The target is a YqbH/XkdH family protein from Rhodococcus. Its site combines strands bearing aromatic, aliphatic and charged side chains with neighbouring loops and the start of the chain.

Target sequence: MLLRHTCAVKRAVPVGTNGRKEKQQLYASVKSLFIPMPTRAEMENQFSPGTAYDVYFPSTADIKTGDQLVWDGDIFNVRAVRSYKVPRIAHKHVLATREAF

The starting design is a 91-residue minibinder: MSEAFHYAANVLYYVSTSDSLSNEEKLEMLEDIVETIDEMSEEEQYEFMKRYGEDMLKKLDKLNTPEAEELKKKVMEKIEEVYKRYLERKQ

All structures here are computed, and every verdict on binding comes from prediction rather than measurement. Each candidate edits the parent, the best binder so far.

Problem: What does H to V at position 6, in the binder's first helix, do?

Solution: The modelled interaction gets stronger, and this candidate becomes the parent. Histidine only grazes target Y56, and valine grazes Y56 and H93. Binder Y14 and E39 gain packing, but the local contacts do not explain the improvement.

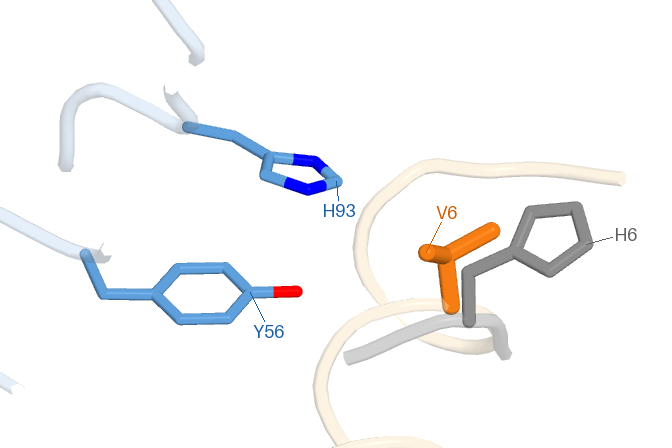
H to V at position 6 near target Y56 and H93, with the old side chain gray, the new one orange and target residues blue. Only one of the repeated predictions is pictured each time, with dashes for its possible hydrogen bonds; a bond that most other predictions lack is treated as absent in the text.

Problem: How does E to S at position 3 fare?

Solution: It underperforms badly in silico. Glutamate forms a salt bridge with target R82, packs against Y84, and hydrogen-bonds to H91 and H93. Serine keeps only Y84, probably because it is too short to reach the rest.

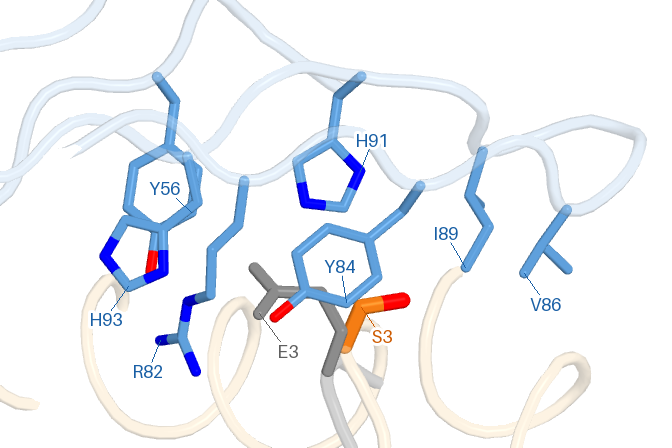
E to S at position 3, with target R82, Y84, H91 and H93.

Problem: What about N to S at position 10, M to I at position 29 and E to I at position 39?

Solution: The modelled interaction gets much weaker. Serine preserves the contacts with target Y56, but in the second helix I29 loses target L33, and I39 loses target V86 and a salt bridge to R88. Binder E3 also loses its histidine hydrogen bonds. No single edit can be blamed.

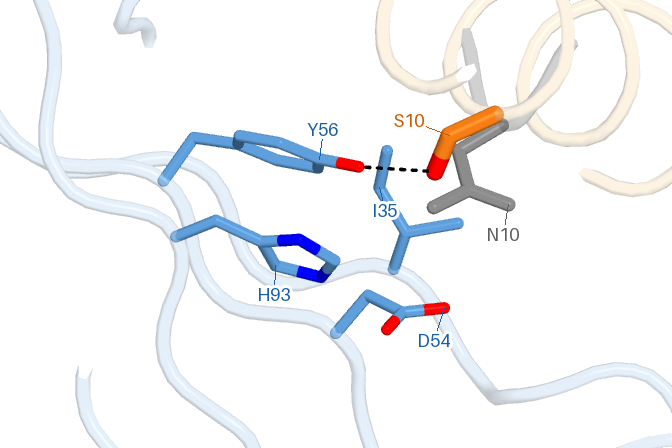
N to S at position 10, with target D54 and Y56.

Problem: What follows from E to T at position 3?

Solution: It is expected to hurt greatly. Like serine, threonine touches target Y84 but gives up R82 and both histidines, again suggesting that reach matters.

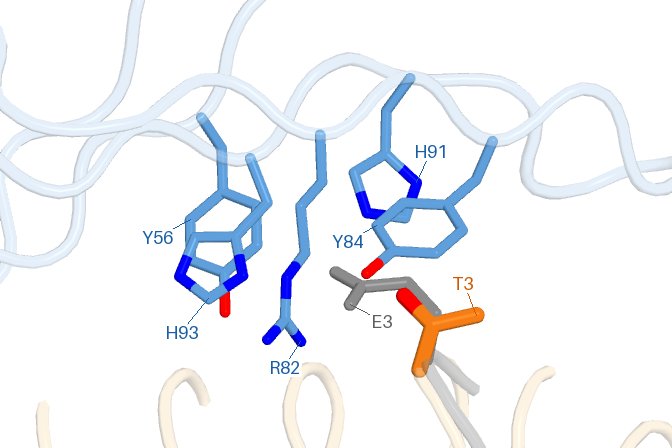
E to T at position 3, with target R82, Y84, H91 and H93.

Problem: How does M to F at position 29 compare with the parent?

Solution: It underperforms in silico. The ring retains methionine's contacts with target L2 and L33 and adds R4. However, binder Y14 stops packing against that arginine and binder E3 loses target H93, so the rigid bulk may disturb the fit.

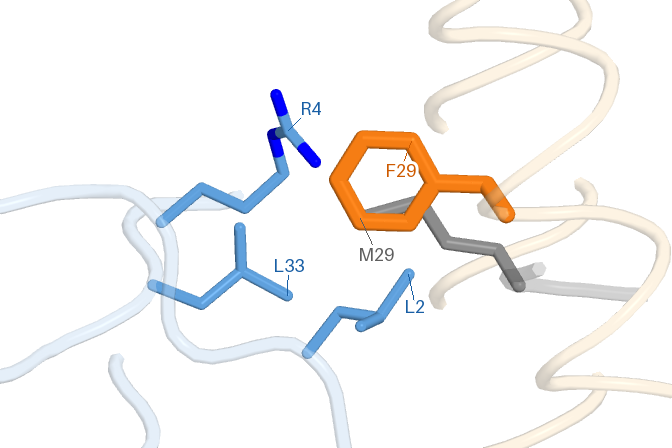
M to F at position 29, with target L2, R4 and L33.

Problem: What happens with Y to F at position 7, E to D at position 35 and E to Y at position 39?

Solution: Together they are expected to help, and all three carry forward. Binder F7 keeps tyrosine's contacts with target M1, Y56 and H91. The salt bridge to target R88 passes from position 39 to the previously unengaged position 35. Binder Y39 still covers target V86 and I89 and adds a hydrogen bond to the P87 backbone. The credit cannot be divided.

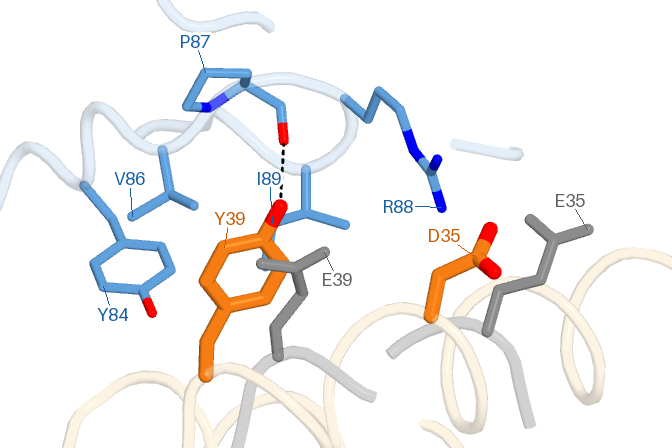
E to Y at position 39 and E to D at position 35, with target V86, P87, R88 and I89.

Problem: What is the effect of Y to L at position 39?

Solution: The modelled interaction gets weaker. Leucine retains target I89 but loses V86 and the bond to P87. Tyrosine's long ring and hydroxyl seem better suited to this loop.

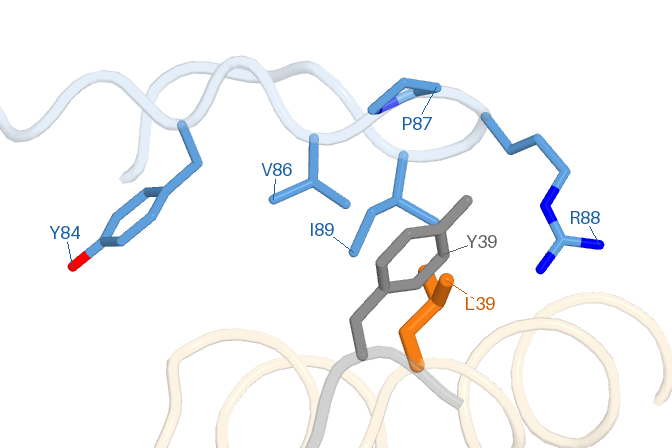
Y to L at position 39, with target V86, P87 and I89.

Problem: What comes of V to N at position 6, Y to E at position 14 and S to D at position 20?

Solution: Predicted binding is about level, and the parent stays. Position 6 remains peripheral. Binder E14 and loop residue D20 replace hydrogen bonds to target R4 with salt bridges, while binder E25 loses its own bridge there. Position 14 also gives up target H5 and I35, so gains and losses may cancel.

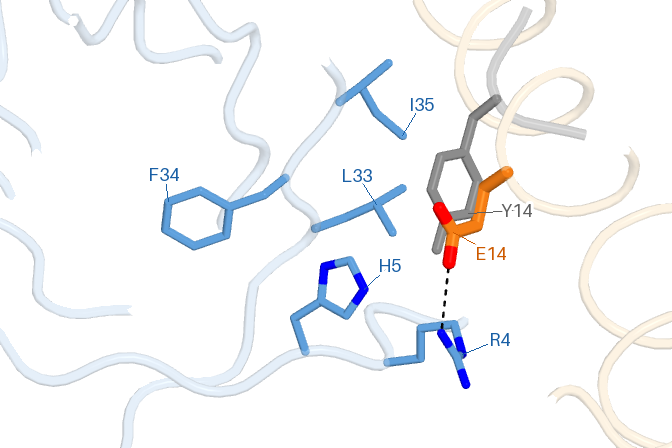
Y to E at position 14, with target R4, H5, L33 and I35.

Problem: How does Y to R at position 13 fare?

Solution: It outperforms the parent in silico and is kept. Tyrosine rests against target I35 and P38. Arginine keeps P38 and trades I35 for a hydrogen bond to the P36 backbone, a plausible source of the gain. Elsewhere, binder Y39 adds packing with target P87, while binder D35 loses its salt bridge.

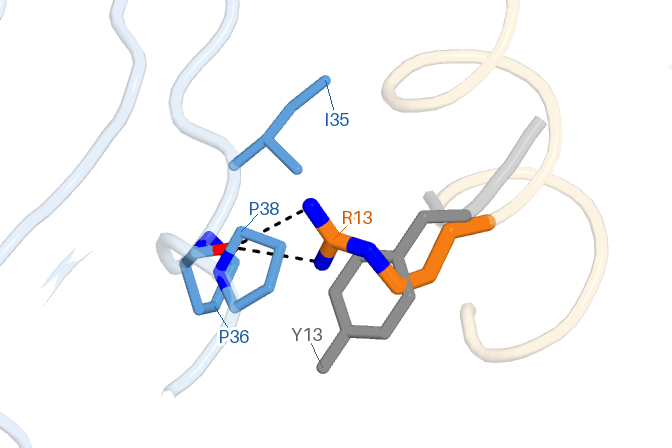
Y to R at position 13, with target I35, P36 and P38.

Problem: What does V to K at position 11 do?

Solution: It is expected to hurt. Valine lightly brushes target I35, and lysine also brushes M1, L2 and L33 without firm contact. A charge among these nonpolar side chains is probably costly.

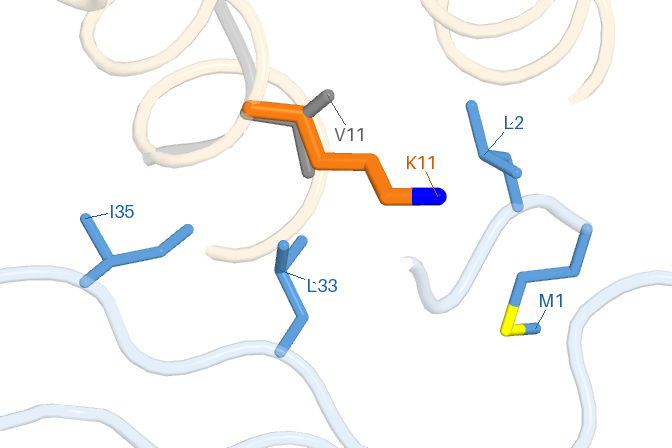
V to K at position 11, with target M1, L2, L33 and I35.

Problem: What about N to M at position 10, R to S at position 13 and T to Y at position 36?

Solution: This candidate underperforms severely in silico. In the parent, these positions respectively engage target D54 and Y56, P36 and P38, and I89. The edited binder cannot be placed reliably, so there are no new contacts to interpret.

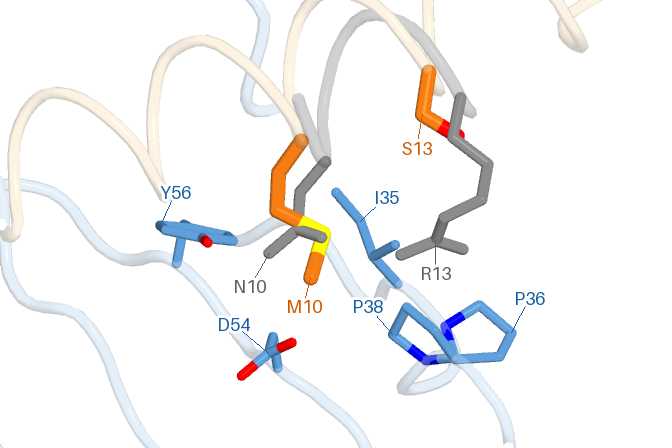
N to M at position 10 and R to S at position 13, with target P36, P38, D54 and Y56.

Problem: What follows from D to L at position 32?

Solution: The modelled interaction weakens. Aspartate lies against target M1 and hydrogen-bonds to the L2 backbone. Leucine's side chain cannot make that bond and only skims target M1 and I89, suggesting that this spot needs a polar partner.

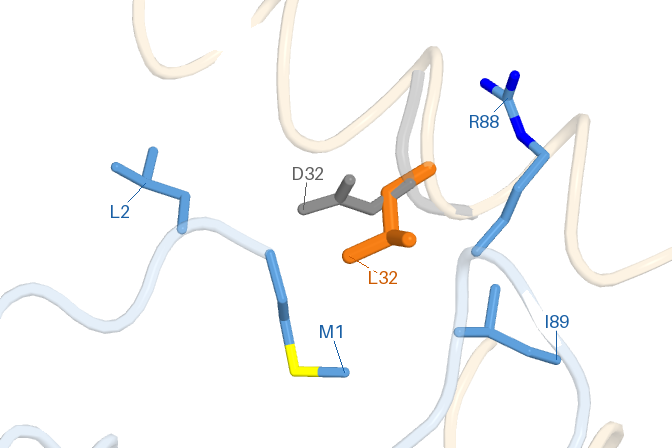
D to L at position 32, with target M1, L2 and I89.

Problem: How does E to F at position 3 compare?

Solution: Predicted binding is essentially unchanged, so glutamate stays. Phenylalanine forfeits the histidine hydrogen bonds but packs against target Y84, V86 and H91. A large ring can apparently compensate where serine and threonine cannot.

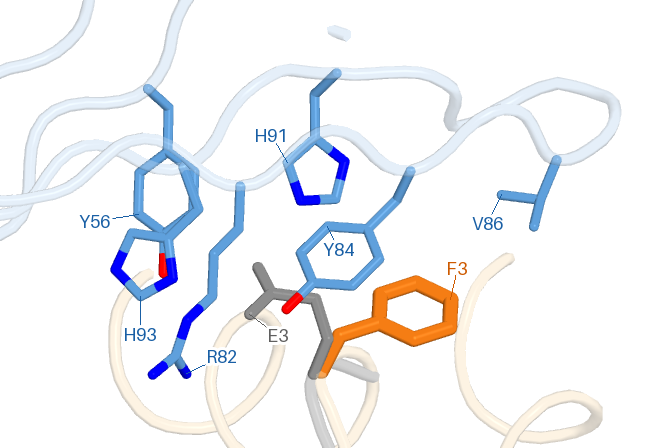
E to F at position 3, with target Y84, V86, H91 and H93.

Problem: What happens with E to R at position 3, A to I at position 4 and E to D at position 25?

Solution: The modelled interaction gets far weaker. Binder R3 loses both target histidines and brings positive charge near target R82. Binder I4 turns a glancing contact into packing with target Y84 and I89, and binder D25 keeps target L2 and R4. Position 3 is the likeliest cause, though it is not isolated.

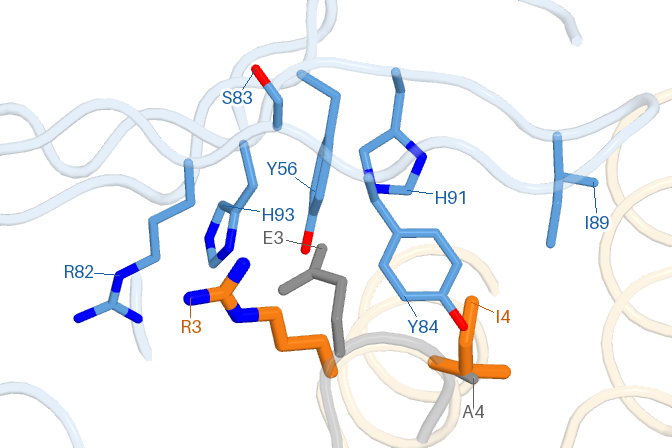
E to R at position 3 and A to I at position 4, with target R82, Y84, I89, H91 and H93.

Problem: What is the effect of N to E at position 10?

Solution: It underperforms in silico. Asparagine hydrogen-bonds to target D54 and Y56. Glutamate keeps the Y56 bond and adds packing with I35 and D54, but its negative charge probably repels that aspartate.

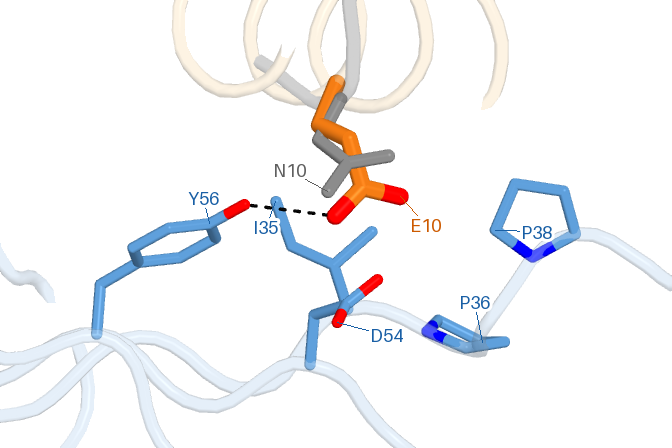
N to E at position 10, with target I35, D54 and Y56.

Problem: What comes of R to I at position 13, E to M at position 28 and D to L at position 32?

Solution: The combination is expected to hurt greatly. Position 13 lets go of target P36 and P38, position 28 leaves target L2, and position 32 loses its bond to that leucine's backbone. The edit at 32 costs less alone, so one or both of the others likely add to the damage.

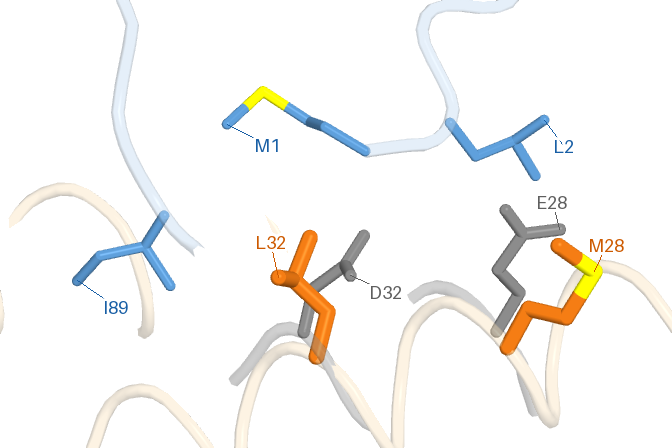
D to L at position 32 and E to M at position 28, with target M1, L2 and I89.

The best design carries H to V at position 6, Y to F at 7, Y to R at 13, E to D at 35 and E to Y at 39. It far outperforms the start in silico, with a confidently predicted interface.

Final sequence: MSEAFVFAANVLRYVSTSDSLSNEEKLEMLEDIVDTIDYMSEEEQYEFMKRYGEDMLKKLDKLNTPEAEELKKKVMEKIEEVYKRYLERKQ

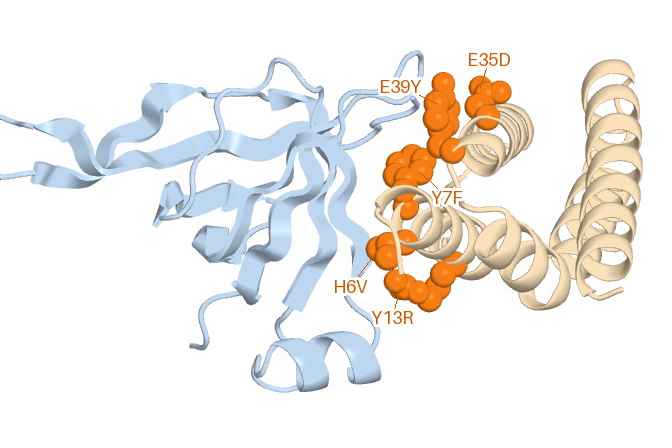
The final complex, with the target pale blue, the binder pale orange and side chains that differ from the start as orange spheres.

On the binder's first helix, the predictions favor glutamate or phenylalanine at position 3 to reach target Y84 and H91, valine at 6, and neutral asparagine at 10 for target D54 and Y56. Arginine at 13 reaches the target P36 backbone, while aromatic rings at 7 and 14 supply broad packing.

Further along, binder S20, L21 and E25 surround target R4. The models prefer flexible methionine at 29 against target L2 and L33, aspartate at 32 for the target L2 backbone, and tyrosine at 39 for the target loop from V86 to I89. They discourage short side chains at 3, lysine at 11, phenylalanine at 29, like charges beside target D54 or R82, and nonpolar replacements for side chains that hydrogen-bond to the target's backbone.